Biochemist: The target is an SRPBCC family protein from Pseudomonadota, and the binder is a 73-residue minibinder.
Target sequence: MPQFQRPRWTQKTESARLCRMQIECHAEKIFRSDVETAFDLIVDSKRFPGTFVGYGLIPSIRAIVLETPLTVGAVRRIHNSDGSVLTEHVTVLDAPTRHAYVLSGFRAPFAWLVNKGEADWLVSAAESDCMVRWSYTFTLTSSLIYPLATLLLRVFMQRAMQRCLDNMANLLAGSAANPSASA
Starting binder sequence: MRRRRLSRRERRRRARRLLREAREYADERAEALAAMGMDPEFVDRLFSMVSEDDFLTSEVTDEELDRFEEGLR
Every structure and every outcome we discuss is computed; none has been measured. Trial 1 makes three substitutions in the binder: Y25F in helix 1, L46R in helix 2 and V60A in the loop before helix 4. How does it fare against the starting design, our first reference?

Structural biologist: Predicted affinity is far lower, so the starting design remains the reference. There, Y25's side chain hydrogen-bonds to the backbone of target L144 and rests on P147, L46 lies against L148, and V60 only grazes Q158. The triple variant yields no reliable model, so its new contacts can't be read. L46R puts a charge where a greasy side chain met leucine, and Y25F removes a hydroxyl that was hydrogen-bonding. Either could plausibly hurt, but the trial can't separate them.

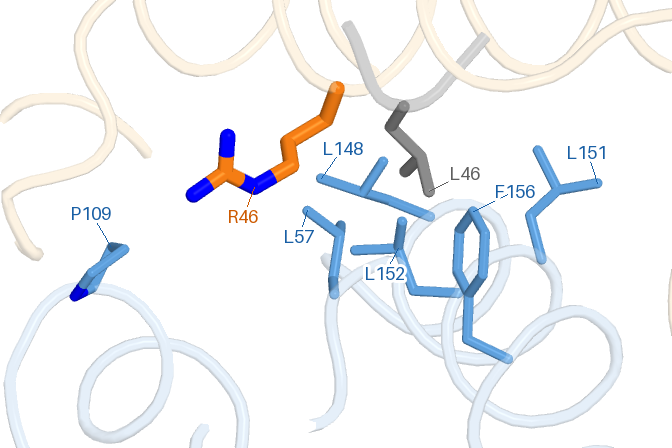
Close-up of L46R, with the old side chain in gray, the new one in orange and target residues L57, P109, L148, L151, L152 and F156 in blue. The close-ups each come from a single predicted structure, whose polar contacts are dashed; the discussion ignores those that don't recur across predictions.

Biochemist: Trial 2 combines L33K in helix 1, D54Y in helix 3 and R67D in helix 4. What is expected?

Structural biologist: A predicted loss, and the reference stays. L33 sits against target L144, while K33 has only a marginal contact with L148. D54 touches V155 and forms a salt bridge with R159; Y54 still covers both residues but can't keep the salt bridge. R67 lies near the like-charged R154, and D67 merely skims Y146. Elsewhere, M38 loses L113 and I145, while D39 gains W112. The lost salt bridge and the charge at 33 are both plausible causes, not separable here.

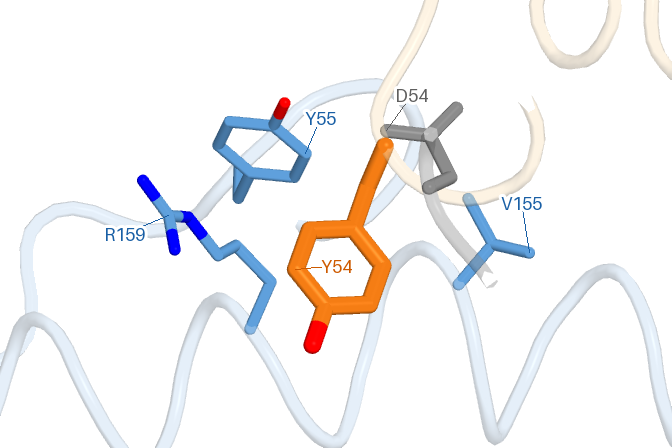
Close-up of D54Y, with target residues Y55, V155 and R159.

Biochemist: Trial 3 is a single substitution, E64A in helix 4. Does it matter?

Structural biologist: Hardly: predicted affinity is about unchanged, and the reference is kept. E64 forms a salt bridge with target R154, and A64 has only a faint contact with it. The likely reading is that this salt bridge adds little to the predicted binding.

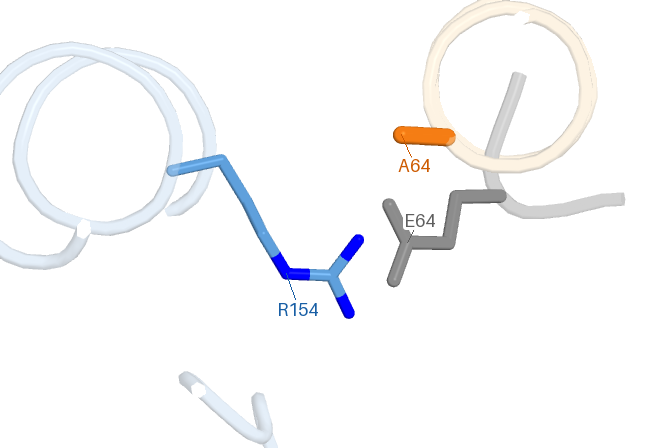
Close-up of E64A, with target residue R154.

Biochemist: Trial 4 changes F47Y in helix 2, plus R67V and G71D in helix 4. Where does that leave the design?

Structural biologist: It is expected to hurt badly, so the reference stands. The contacts don't show why. Y47 keeps F47's contact with target L151 and adds L148. D71 gains a salt bridge with R20 and rests on it and Y146, where G71 made only slight contacts. V67 has no steady contact, but R67 had only an unfavorable neighbor in R154. A new salt bridge evidently doesn't guarantee a better prediction.

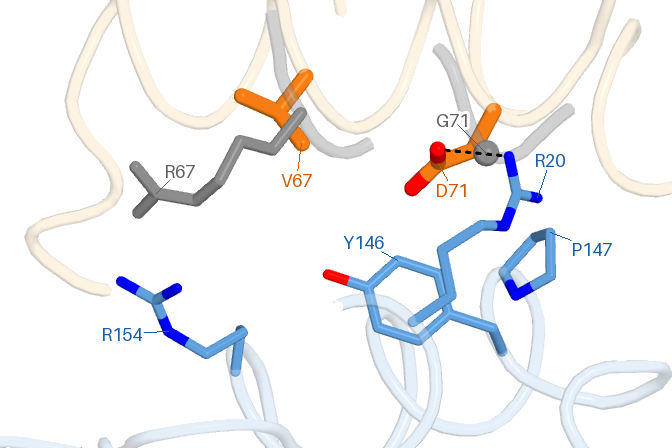
Close-up of G71D and R67V, with target residues R20, Y146, P147 and R154.

Biochemist: Trial 5 tests M49Q, near the end of helix 2. What does the polar side chain do?

Structural biologist: It is expected to help, and the M49Q design becomes the reference. M49 touches target G56, L57 and F156; Q49 keeps the last two. Around it, G37's backbone now hydrogen-bonds to W112, D39 rests on W112 and F42 reaches L113, though M38 lets go of L113. The gain may owe more to these neighboring contacts than to Q49's own, which are slightly fewer.

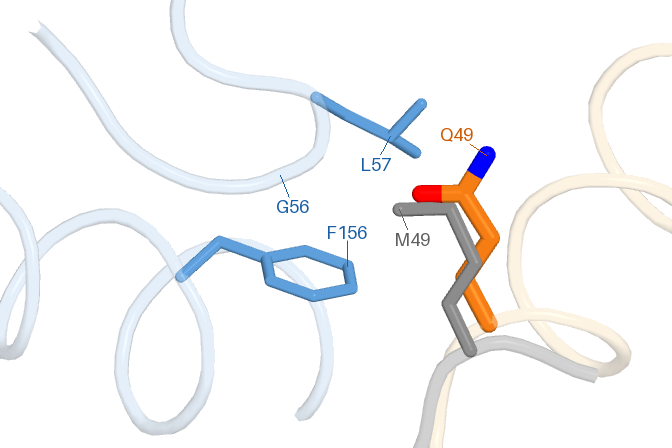
Close-up of M49Q, with target residues G56, L57 and F156.

Biochemist: Trial 6 adds a single hydroxyl in helix 2, with F42Y. Outcome?

Structural biologist: Predicted affinity is lower, and the M49Q design remains the reference. F42 nestles among target P109, W112 and L113. Y42 holds on to P109 and picks up L57, but loses W112 and L113. The added polar group probably suits these greasy surroundings less well.

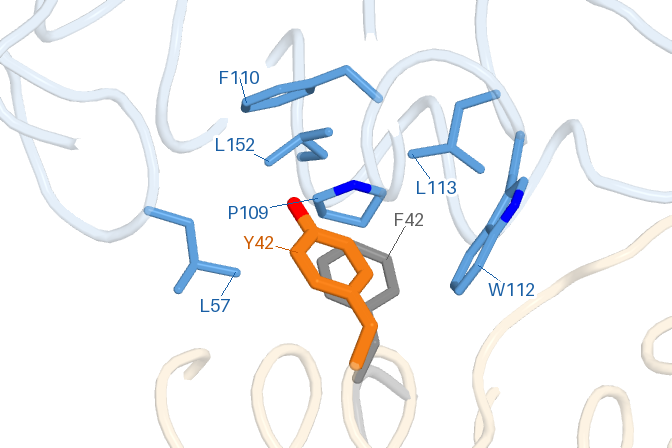
Close-up of F42Y, with target residues L57, P109, F110, W112, L113 and L152.

Biochemist: Trial 7 is V60L, in the loop leading into helix 4. How does the longer side chain do?

Structural biologist: There is a predicted gain, and V60L joins M49Q in the reference. V60 has no steady contact with the target, whereas L60 reaches T150 and R154. R67 also comes to rest on R20. The simplest inference is that the larger side chain covers target surface that valine leaves open.

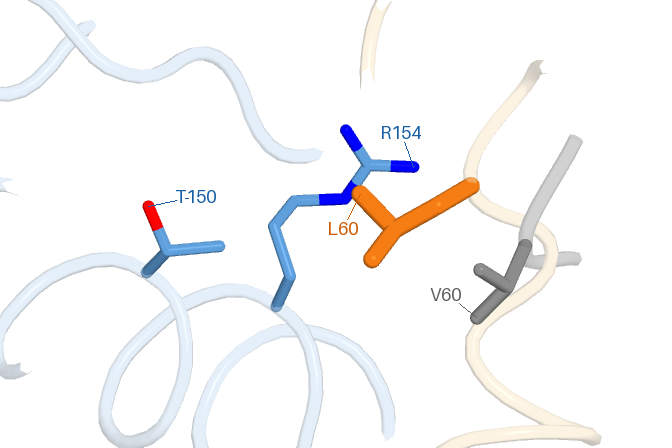
Close-up of V60L, with target residues T150 and R154.

Biochemist: Trial 8 reverses a charge in helix 4, with R67E. What follows?

Structural biologist: Essentially no change in predicted affinity, so the reference is unchanged. R67 lies along target R20 and Y146; E67 makes only slight contact with either. Losing a close fit while gaining a charge opposite to R20's may roughly cancel out.

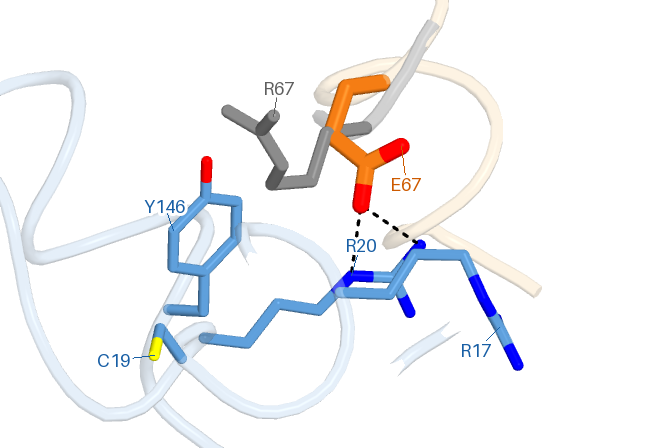
Close-up of R67E, with target residues R17, C19, R20 and Y146.

Biochemist: Trial 9 keeps the positive charge at the same position, with R67K. Any different?

Structural biologist: No, it is predicted to be level with the reference, which stays. K67 retains Y146 and gives up R20. Farther away, L46 loses L151 and F156, and V50 loses V155, while T57's backbone gains a hydrogen bond to R159. With E and K both neutral, position 67 looks tolerant.

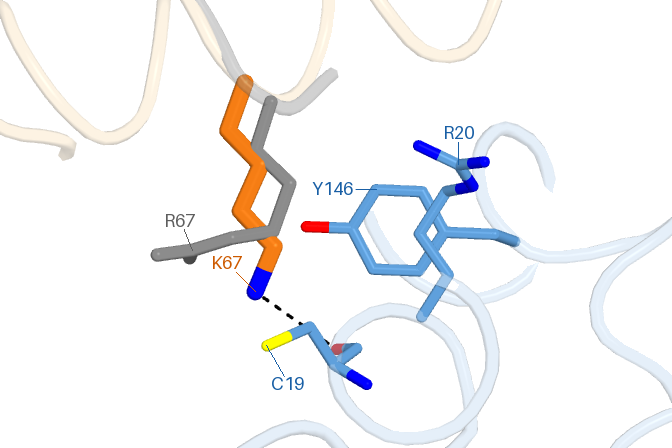
Close-up of R67K, with target residues C19, R20 and Y146.

Biochemist: Trial 10 joins M36D at the end of helix 1, G37N in the following loop and L72E in helix 4. What is the result?

Structural biologist: A large predicted loss, with the reference retained. M36 rests on target I145, G37's backbone hydrogen-bonds to W112, and L72 lies against P147. No reliable model emerges for the variant. Two acids replace greasy side chains that met greasy residues, which could well hurt, but G37N is in the mix too.

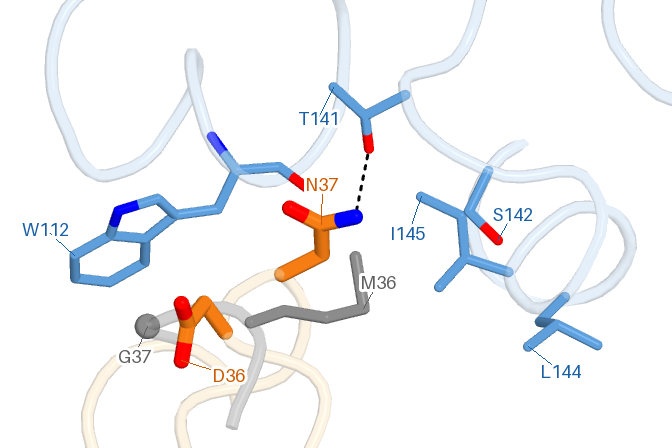
Close-up of M36D and G37N, with target residues W112, T141, S142, L144 and I145.

Biochemist: Trial 11 returns to helix 2 and trims the side chain, with F42A. How does it compare?

Structural biologist: It is expected to hurt, and the reference holds. F42 now spans target L57, P109, W112 and L113; A42 keeps only W112. L46 also loses L151, and V50 loses V155. Alanine is probably too small to fill the space. Like F42Y, it gives up L113.

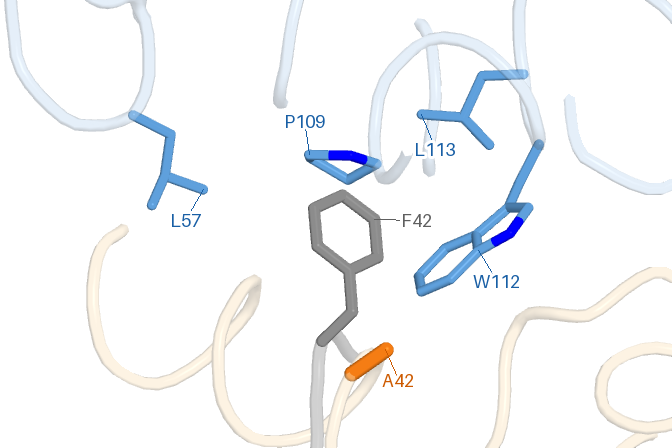
Close-up of F42A, with target residues L57, P109, W112 and L113.

Biochemist: Trial 12 tests the loop glycine alone, with G37L. What happens?

Structural biologist: Predicted affinity falls sharply, and the reference stays put. G37's backbone hydrogen-bonds to target W112, and with L37 no dependable model is obtained. A bulky side chain may not fit where glycine has none, though without a trustworthy pose that is only an inference.

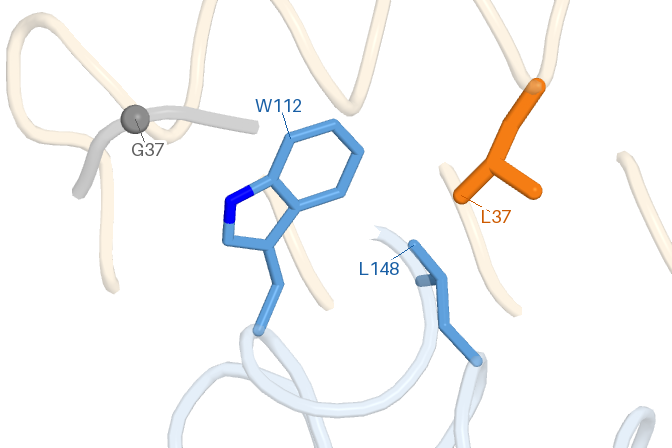
Close-up of G37L, with the variant laid onto the earlier design's pose and target residues W112 and L148 drawn.

Biochemist: Trial 13 is V50K, in the loop after helix 2. And here?

Structural biologist: A predicted loss, so no new reference. V50 sits among target L151, V155 and F156; K50 leaves all three and only brushes Y55. Q49 loses L57 and F156 as well, though S51 gains F156 and F55 gains V155. A charged side chain is likely a poor match for that greasy patch.

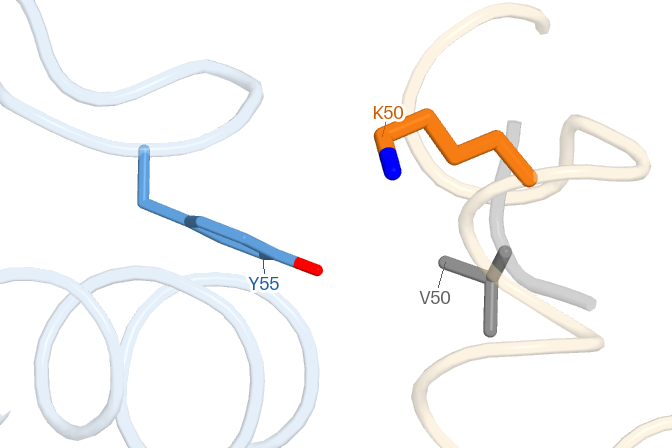
Close-up of V50K, with the old binder laid onto the new pose and target residue Y55 drawn.

Biochemist: Trial 14 combines R29H in helix 1, L56I in helix 3 and G71S in helix 4. Does the set help?

Structural biologist: Yes, predicted affinity is higher, and all three substitutions enter the reference. H29 rests on target L144, where R29 had only slight contact. S71 settles against R20, Y146 and P147, which G71 met weakly or not at all. Position 56 has no steady contact before or after, and R67 gives up R20. The added contacts at 29 and 71 may explain the gain, but its shares can't be divided.

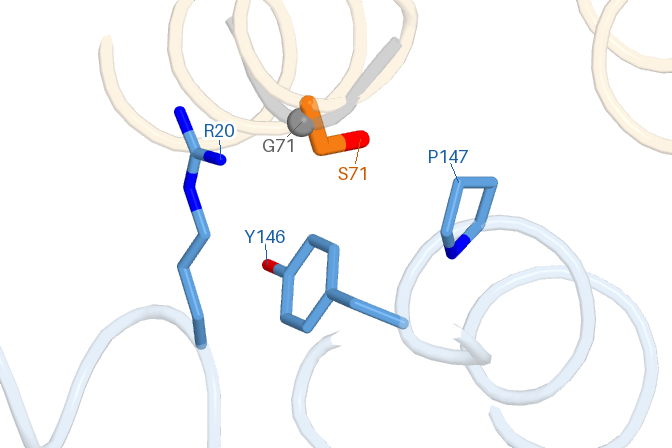
Close-up of G71S, with target residues R20, Y146 and P147.

Biochemist: Trial 15 makes R14A in helix 1, M38V in the loop and V43I in helix 2. Where does it land?

Structural biologist: Level with the reference, by prediction, so nothing is carried forward. M38 touches target W112, L113 and L148, and the shorter V38 keeps only W112. Position 14 has no steady contact either way, and 43 stays on the fringe of L148. L33 gains L148, and M36 gains S142 and L144, which may offset what M38V loses.

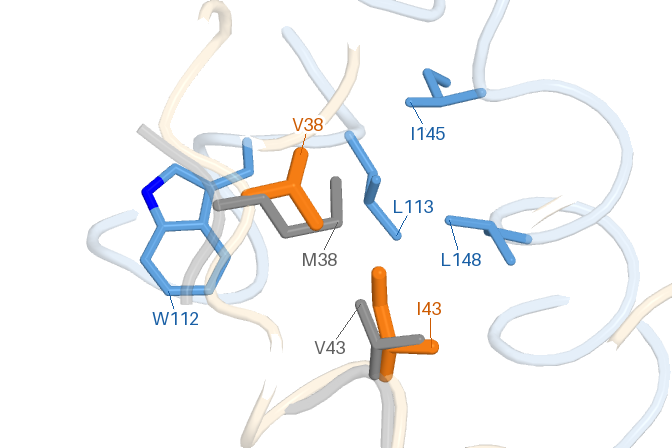
Close-up of M38V and V43I, with target residues W112, L113, I145 and L148.

Biochemist: Trial 16 takes E59Y in the loop before helix 4, with E64R and L72H in that helix. Its outcome?

Structural biologist: It is expected to hurt severely, and the reference remains. Y59 gains target T150 and R154, but R64 swaps a salt bridge with R154 for a like charge beside it, and H72 loses L72's contact with P147. G37's backbone hydrogen bond to W112 disappears too. Repulsion at R154 is a reasonable suspect; the trial doesn't isolate it.

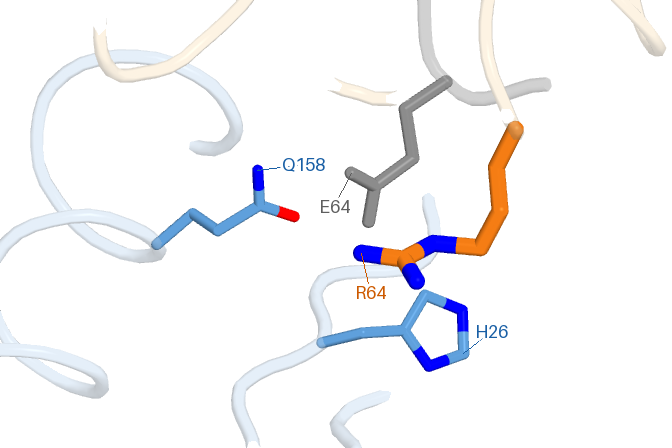
Close-up of E64R, with the old binder laid onto the new pose and target residues H26 and Q158 drawn.

Biochemist: Trial 17 pairs V50I in the loop with S58E in helix 3 and F68Y in helix 4. What does the prediction say?

Structural biologist: Predicted affinity is lower, and the reference is kept. I50 matches V50's contacts with target L151, V155 and F156. Y68 keeps P147, T150 and L151, and its side chain adds a hydrogen bond to P147's backbone. E58, however, has no steady contact, whereas S58's backbone hydrogen-bonds to R154 and Q158. That loss is the clearest candidate, though the three changes came together.

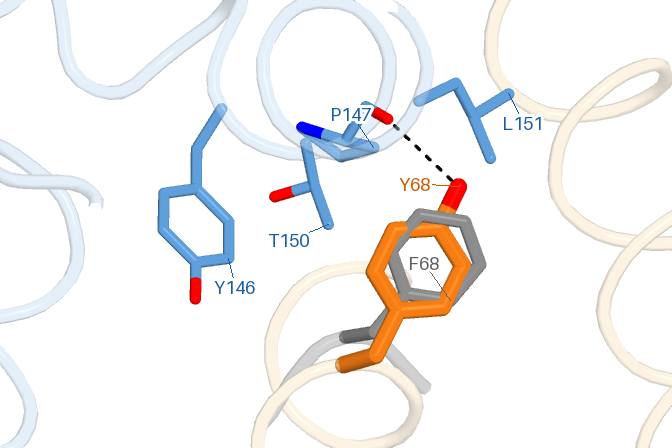
Close-up of F68Y, with target residues Y146, P147, T150 and L151.

Biochemist: So which design comes out on top overall?

Structural biologist: The one from trial 14, carrying R29H, M49Q, L56I, V60L and G71S. Its predicted affinity is far higher than the starting design's, and its modelled interface is confident.
Final binder sequence: MRRRRLSRRERRRRARRLLREAREYADEHAEALAAMGMDPEFVDRLFSQVSEDDFITSELTDEELDRFEESLR

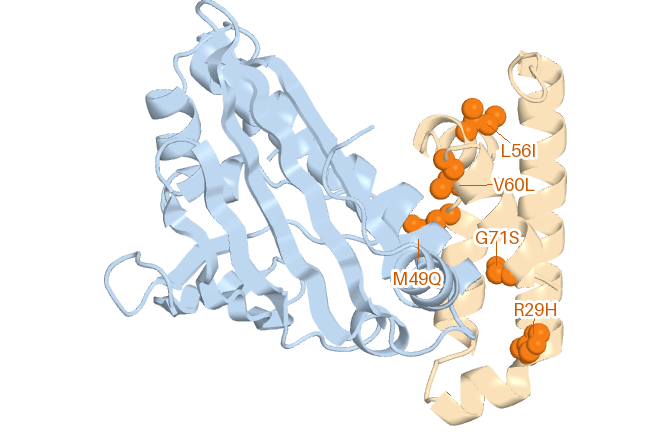
The whole final complex, with the target in pale blue, the binder in pale orange and the side chains that differ from the start as orange spheres.

Biochemist: What, then, does this target want from a binder?

Structural biologist: The predictions favor a greasy core with selective polar contacts at its edges. F42 carries much of it: it needs a large, purely nonpolar ring against P109, W112 and L113, since both tyrosine and alanine are predicted to hurt. Position 50 wants a nonpolar side chain against L151, V155 and F156, not lysine. Position 60 favors leucine over valine, and 49 favors glutamine over methionine. G37 is best left as glycine, its backbone bonded to W112.

Other lessons are less certain because edits came together. Keeping L33, M36, L46 and L72 nonpolar looks prudent, as does keeping D54 opposite R159 and S58 beside R154 and Q158. H29 and S71 belong to a favorable set, without separate proof. Charge deserves caution: E64's salt bridge appears dispensable, yet arginine there would face R154, and G71D came with a large predicted loss despite its new salt bridge. Position 67 accepts arginine, lysine or glutamate about equally, so it offers freedom rather than a foothold.